# Dressing a greasy, basic groove: a binder for a DUF479 protein

The target was a DUF479 domain-containing protein from Flavobacteriales, and the site under discussion posed a mixed chemical problem. Its helices presented aromatic and aliphatic side chains, which favor greasy partners, but arginines, lysines and histidines were threaded between them, and these favor polar or acidic ones. A binder therefore had to cover the oily surface without leaving the positive charges unanswered. The binder here was a small protein of three helices, and its second helix supplied much of the contact.

Both the structures and the verdicts were computed: a prediction model's view of the interface, not a laboratory measurement, settled how each replacement was labeled. Whether any of these designs really binds is unknown.

Target sequence: MNFLGHLYFSKNDHDLMIANLFGDSVKGKKYLQYSKKIQEGVLLHRKIDYYIDNHPSVKSLRLKLYNELPKVAGIAIDLYFDHLLAIYWNRYHDKPFELFLEDFYNFRSHFEQELGHDFSIFLNRLRTKQWINHYPTFYGLEKLSWGVSNRISFENNLHLAPKVFKKNNHEIEAVFFDFMQDAKEDLA

Starting binder sequence: MSERARRHFDRFLAWARREGYRNIGDLSAVLIQFAVMDFVDDEGADEAEARAFYQAIVRYAEENR

Backbone model:
Amino acid sequence: MNFLGHLYFSKNDHDLMIANLFGDSVKGKKYLQYSKKIQEGVLLHRKIDYYIDNHPSVKSLRLKLYNELPKVAGIAIDLYFDHLLAIYWNRYHDKPFELFLEDFYNFRSHFEQELGHDFSIFLNRLRTKQWINHYPTFYGLEKLSWGVSNRISFENNLHLAPKVFKKNNHEIEAVFFDFMQDAKEDLA
Amino acid sequence: MSERARRHFDRFLAWARREGYRNIGDLSAVLIQFAVMDFVDDEGADEAEARAFYQAIVRYAEENR
């Protein structure tokens, strides 16, 4: 999943949310050099990514979308699921979407200095630009898809992911609901 | 590259230097993603302009390695 999914599965713990987002940049055993909360967040990040990649319905959907989104179907599904999580937010969380994000953007962790310059800049831009607030809109999905497409090092058609979403909307939503039903219990 | 893309690239470059990056190639992939999303958001860029902006980042990083 993208940023919103990682925030959602961080157990309403704002420290864990920040540590989870940091986990994207931490490879291999390098997480062992950090404090306990940061290690927890890095491992949670990897658990979420592993869980979605290996979910039976997600694997089936990935194969189905491969013809339209070769090499990037899994990445597209991560974007679709954050988009759908934002649309259907009230089904999965008691706090309103905008308030949940506001609370996250305003929170400051005591360990943020540990996370380095690049992550500090990333977190500051995420907080000030508030791109996640646009995730429930189709424009937000387009912007995200175009941004991610252009940072991938190989030739790809991820910029077409929004059109593929529209074409397959019903099936993608059905897989999302099935995934979230399982993930709510398994990632709790 | 369009005039909008070139202006936004110049602003992005100035920002990166203020943040202490001597080479745009030192920026993480996610910060580059954010720059593209900013360009789309702030300038109303379409897909082709977003791609040209990214290509300008890559070209600059290669030339200033």

At each step, one or two replacements were made in the working design, and the result was compared with it.

## F34I with D46H

If F34I and D46H were introduced together, binding to the target was predicted to weaken. In the working design, binder F34, on helix 2, sat among target F3, F122, R125 and W131, while binder D46, in a loop, only grazed target W146. The model found no trustworthy placement for the variant, so its new contacts could not be read. One inference is that isoleucine, lacking an aromatic ring, suited that largely aromatic pocket less well. The pair was not separated, and F34 and D46 both stayed.

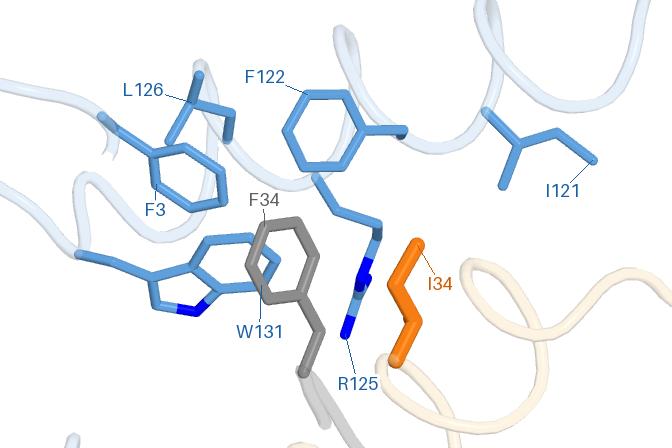
Close-up of F34I, with the old side chain in gray, the new one in orange and target residues F3, F122, R125 and W131 among those in blue. Throughout, dashed lines are the polar contacts of just the one model drawn; the text goes by what most predictions agree on, which may be fewer bonds.

## Q33N

Consider Q33N, made alone, which was predicted to worsen binding. Binder Q33, on helix 2, lay against target G147, V148 and R151 and hydrogen-bonded to R151. Asparagine carries the same amide on a shorter side chain, so the likely problem was reach rather than polarity. The variant's pose was too uncertain to show which contacts survived. Q33 was kept.

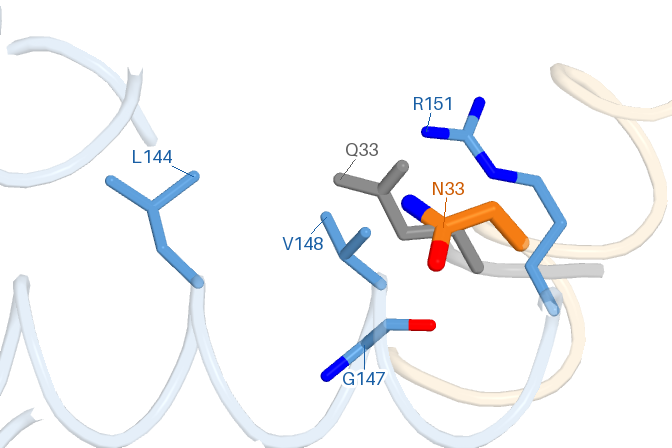
Close-up of Q33N near target residues L144, G147, V148 and R151.

## M37F

Once M37F was made, the interaction with the target was predicted to be undermined. Binder M37, also on helix 2, rested on target W131, K143 and L144. Phenylalanine is greasy too, but its rigid ring cannot flex as methionine's slim chain does, and that may have cost it the fit. No dependable pose emerged to test the idea. The working design kept M37.

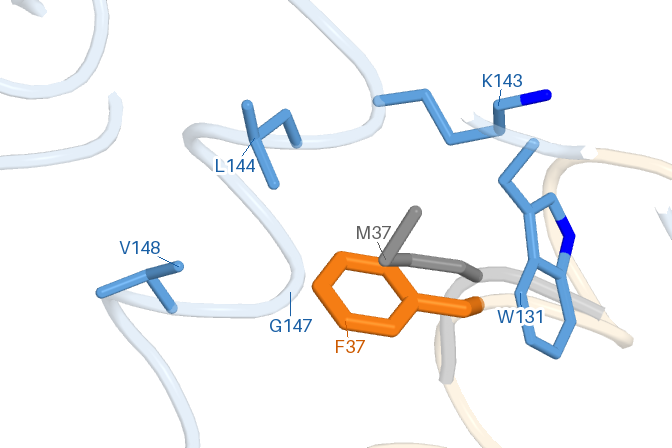
Close-up of M37F, laid onto the earlier design's pose, near target residues W131, K143, L144, G147 and V148.

## E19Y with R51S

For E19Y and R51S together, the predicted change in binding was a decrease. Binder E19, on helix 1, packed against target I121, and its backbone hydrogen-bonded to target H117. Binder R51, on helix 3, made only slight contact with target N150. Tyrosine removed a negative charge from a binder facing a basic surface, which may have hurt, though R51S could have contributed. The variant's contacts remained unresolved, and both original residues stayed.

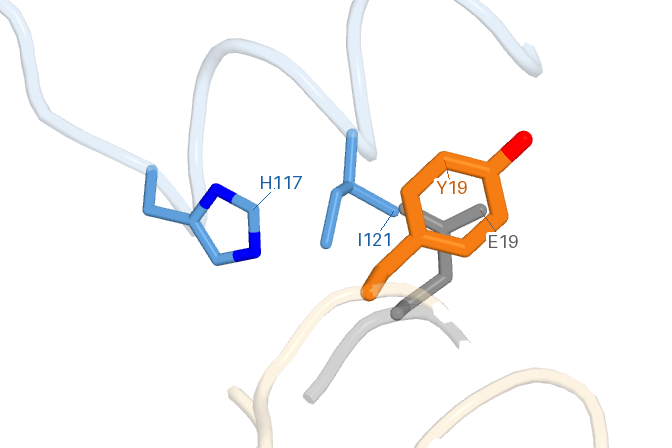
Close-up of E19Y near target residues H117 and I121.

## E19W with V40A

With E19W and V40A in place, the binder was predicted to bind the target less readily. E19 still had the contacts just described. Binder V40, on helix 2, packed on target Y139, K143 and W146, and its backbone hydrogen-bonded to Y139. Tryptophan again gave up the acid at position 19, a plausible cost, but the result could not be divided between the two changes. The model offered no reliable pose, and neither replacement was carried forward.

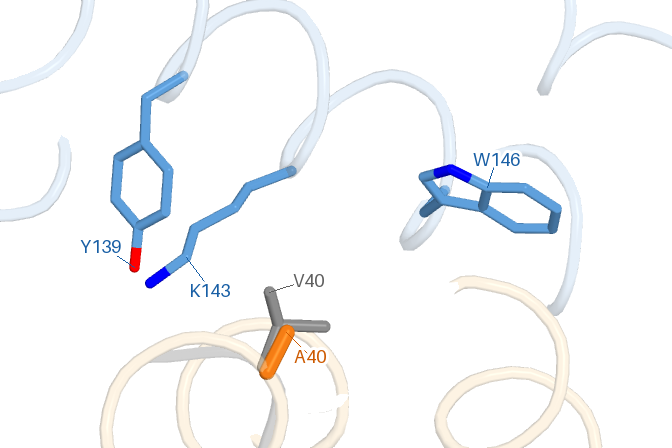
Close-up of V40A near target residues Y139, K143 and W146.

## D41A with E47Y

We looked at D41A and E47Y as a pair, and the predicted call was enhanced binding. Binder D41, on helix 2, gave up a salt bridge with target K143, and A41 made only light contact with K143 and Y139. On helix 3, Y47 kept E47's packing on target W146 and H159 and added a hydrogen bond to S149.

Elsewhere, binder A29 gained packing on target R151, and M37 gained G147. V40 lost both its contacts with Y139, and Y54 lost its hydrogen bond to the backbone of N150. Tyrosine's aromatic ring and hydroxyl may have suited this mixed patch, but the pair was never split. Both A41 and Y47 entered the working design.

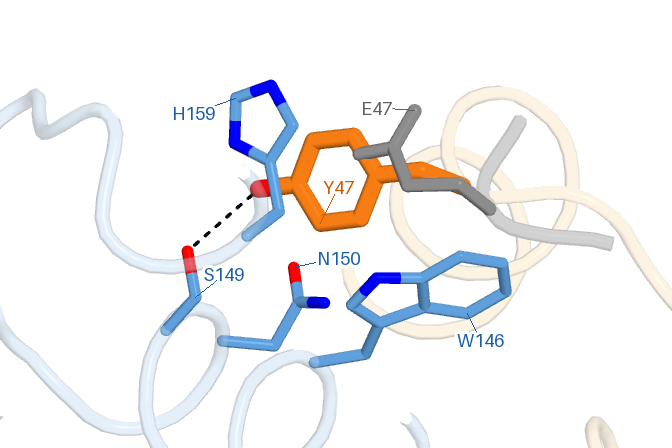
Close-up of E47Y near target residues W146, S149, N150 and H159.

## Q33M with R51M

If Q33M and R51M were introduced, binding was predicted to weaken by a wide margin. Q33 still packed on target G147, V148 and R151 and hydrogen-bonded to R151, while R51 now hydrogen-bonded to target N150. Methionine has length but no amide or charge, so the loss of polar partners at both positions may explain the drop. The variant had no clear pose, and the shares of the two changes were unknown. Q33 and R51 remained.

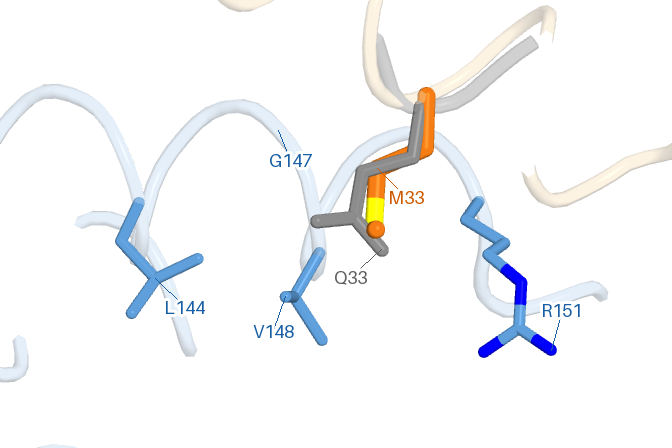
Close-up of Q33M near target residues L144, G147, V148 and R151.

## W15Y with Q55P

Consider W15Y and Q55P together, which were predicted to worsen binding greatly. Binder W15, on helix 1, packed on target I121. Binder Q55, on helix 3, had no steady contact with the target. Proline lacks the backbone hydrogen that helices normally use, so Q55P may have harmed the binder's own fold. That remained a guess: the pose was unclear, and W15Y came along with it. The working design kept W15 and Q55.

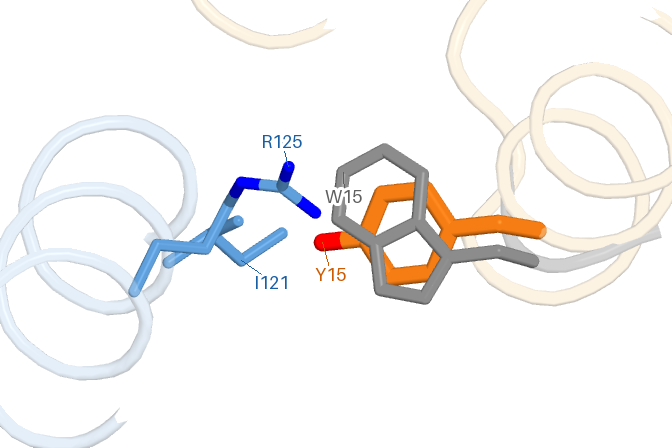
Close-up of W15Y, laid onto the earlier design's pose, near target residues I121 and R125.

## W15Q with S28P

Once W15Q and S28P were made, the interaction with the target was predicted to be strengthened. Q15 gave up tryptophan's packing on target I121 and merely brushed R125. In the loop before helix 2, S28 had only skimmed target D118, whereas P28 packed against it.

Other contacts shifted as well. Binder E19 gained a salt bridge with target R125, V30 gained packing on R151, and D38 lost its salt bridge with R125. Trading a large greasy side chain for a polar one may have suited the edge near R125, but P28 arrived at the same time and the credit stayed shared. Q15 and P28 were both carried forward.

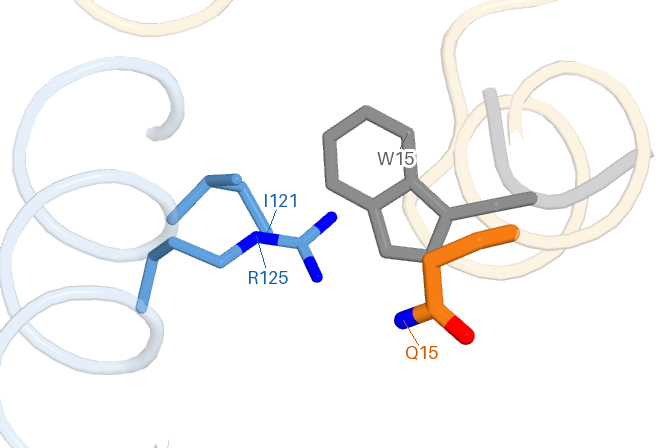
Close-up of W15Q near target residues I121 and R125.

## P28A with Q33M

For P28A and Q33M, the predicted change in binding was a large decrease. P28 had been packing on target D118, and Q33 was still paired with R151 while resting on G147 and V148. Alanine offered less surface than proline, and methionine again lacked the amide. The second loss seems the likelier cause, since Q33M had also accompanied an earlier large drop, but neither test isolated it. The new contacts could not be trusted, and P28 and Q33 stayed.

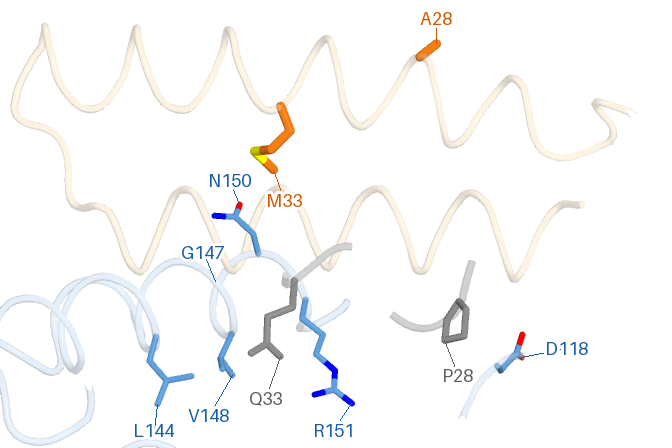
Close-up of Q33M and P28A, laid onto the earlier design's pose, near target residues D118, G147, V148 and R151.

## E19M with F34L

With E19M and F34L in place, the binder was predicted to bind the target far less readily. E19 now offered its backbone hydrogen bond to target H117, packing on I121 and a salt bridge with R125. F34 still sat among F3, F122, R125 and W131. Methionine could not form that salt bridge, and leucine, like isoleucine before it, had no aromatic ring. Either loss might have mattered, and the uncertain pose did not choose between them. The working design was unchanged.

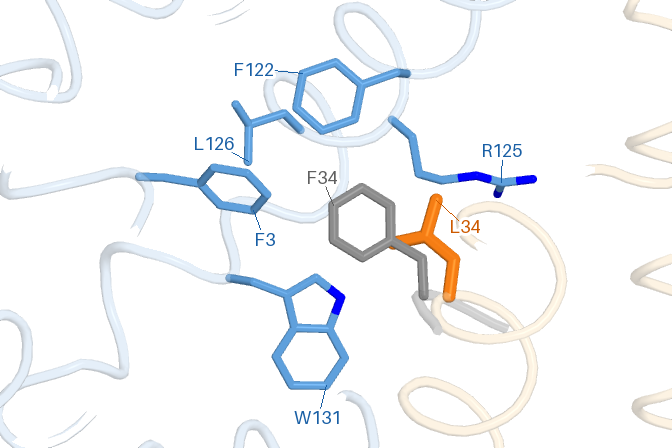
Close-up of F34L, laid onto the earlier design's pose, near target residues F3, F122, R125 and W131.

## D38M with A41K

We looked at D38M and A41K together, and the predicted call was greatly reduced binding. Binder D38, on helix 2, packed on target K129 and W131 and hydrogen-bonded to W131. Its neighbor A41 packed on W131. The pair removed a negative charge and added a positive one close to target lysines, so charge repulsion is a reasonable inference. No settled pose was available to confirm it. D38 and A41 were retained.

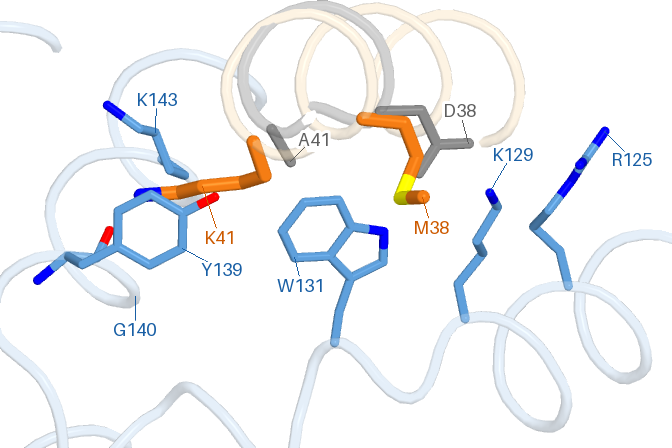
Close-up of A41K and D38M, laid onto the earlier design's pose, near target residues K129, W131, Y139 and K143.

## F34I with D38P

If F34I and D38P were introduced, binding was predicted to weaken severely. F34 held its place among target F3, F122, R125 and W131, and D38 kept its contacts with K129 and W131. Proline in the middle of helix 2 could have disturbed the segment that carried both residues. Since F34I was present too, and the model gave no firm pose, the cause stayed open. Both original residues were kept.

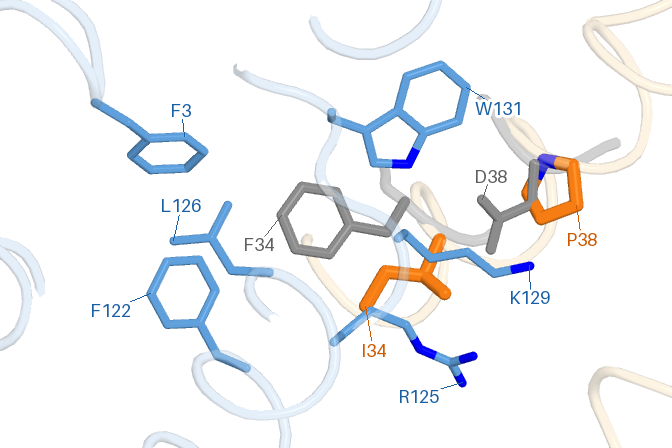
Close-up of F34I and D38P, laid onto the earlier design's pose, near target residues F3, F122, R125, K129 and W131.

## E19F with D38A

Consider E19F and D38A, which together were predicted to worsen binding by a large margin. E19 had its salt bridge with target R125, and D38 its hydrogen bond to W131 and packing on K129. Both replacements erased an acid facing a basic part of the target, and that shared loss of charge is the simplest inference. The variant's own contacts were not resolved. E19 and D38 stayed.

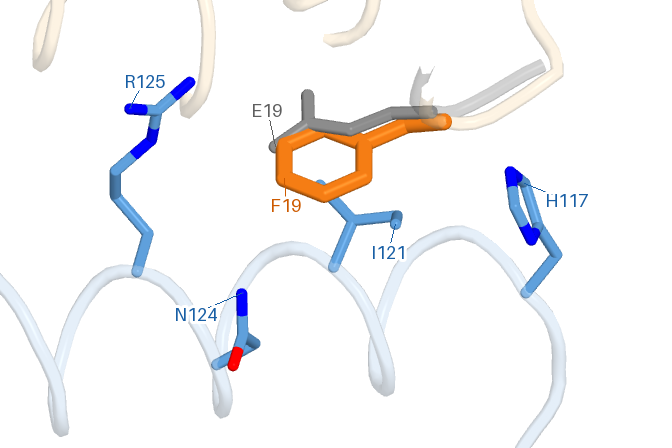
Close-up of E19F, laid onto the earlier design's pose, near target residues H117, I121 and R125.

## D38E with A45E

Once D38E and A45E were made, the interaction was predicted to be badly undermined. This time the contacts could be read. E38 formed a salt bridge with target K129 but lost D38's hydrogen bond to W131 and its packing. In the loop, A45 had only touched target W146; E45 packed on it and formed a salt bridge with K143, but also sat near E142, a like charge.

Binder V36 gained packing on target N150, and A50 gained W146, while A41 lost W131 and Y47 lost its hydrogen bond to S149. Repulsion from E142 may have contributed, but the contacts did not fully account for so large a drop. D38 and A45 remained.

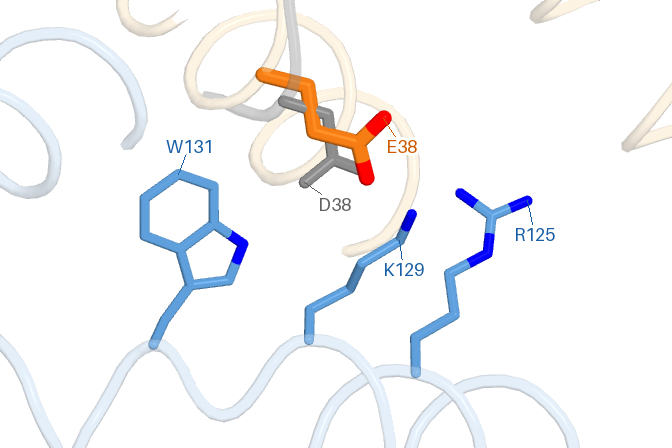
Close-up of D38E near target residues R125, K129 and W131.

## V40A

For V40A, now made alone, the predicted change in binding was a large increase. Binder V40 had packed on target K143 and W146, and A40 packed on the same two residues. The listed contacts therefore did not explain the gain. Alanine's smaller size may have eased crowding, but that is only an inference. The earlier decrease with V40A had included E19W and a different working design, so the two results need not conflict. A40 was carried forward.

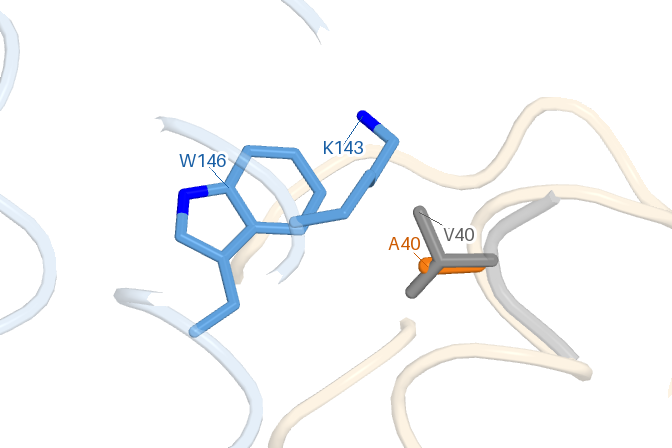
Close-up of V40A near target residues K143 and W146.

## The design that came out on top

The last working design was the overall best, predicted to be far better than the starting one. It carried W15Q, S28P, V40A, D41A and E47Y.

Final binder sequence: MSERARRHFDRFLAQARREGYRNIGDLPAVLIQFAVMDFAADEGADYAEARAFYQAIVRYAEENR

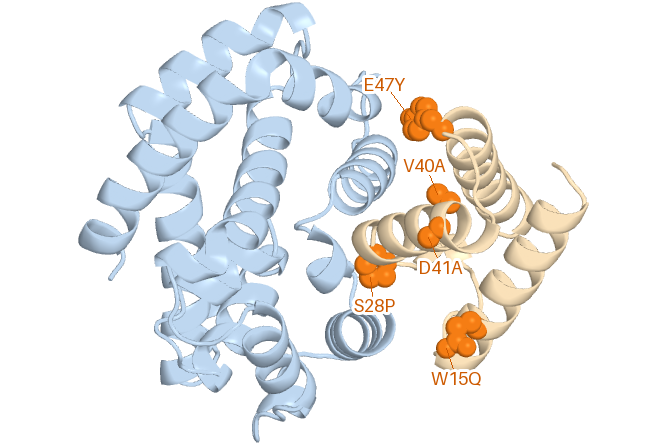
The whole final complex, with the target in pale blue, the binder in pale orange and the side chains that differ from the start as orange spheres.

## What this target wants from a binder

The predictions favored a second helix that mixed greasy and polar side chains. At binder position 33, they favored glutamine, long enough to pack near target G147 and V148 and polar enough to bond with R151. Asparagine alone was predicted to be worse, and methionine fared badly in both of its pairings. At position 34, an aromatic ring among target F3, F122 and W131 looked best, though isoleucine and leucine were only tried alongside other changes. At position 37, flexible methionine was favored over phenylalanine in a direct test.

Acids appeared to matter at positions 19 and 38, facing target R125 and K129. Every neutral replacement there came with a predicted loss, but always in a pair. Even glutamate was no safe substitute for D38, although A45E clouded that result.

Small residues suited the stretch facing W131, K143 and W146. The case was clearest for A40, tested alone, and weaker for A41, which arrived with Y47. At position 47, an aromatic side chain with a hydroxyl could cover W146 and H159 and reach S149. Toward the edge, Q15 and P28 were favored as a pair, without showing which mattered more.

The predictions advised against shortening Q33 or stiffening M37. With less certainty, they also cautioned against stripping the acids from positions 19 and 38, adding positive charge beside the target's lysines, placing a new acid near E142, or putting proline within a helix.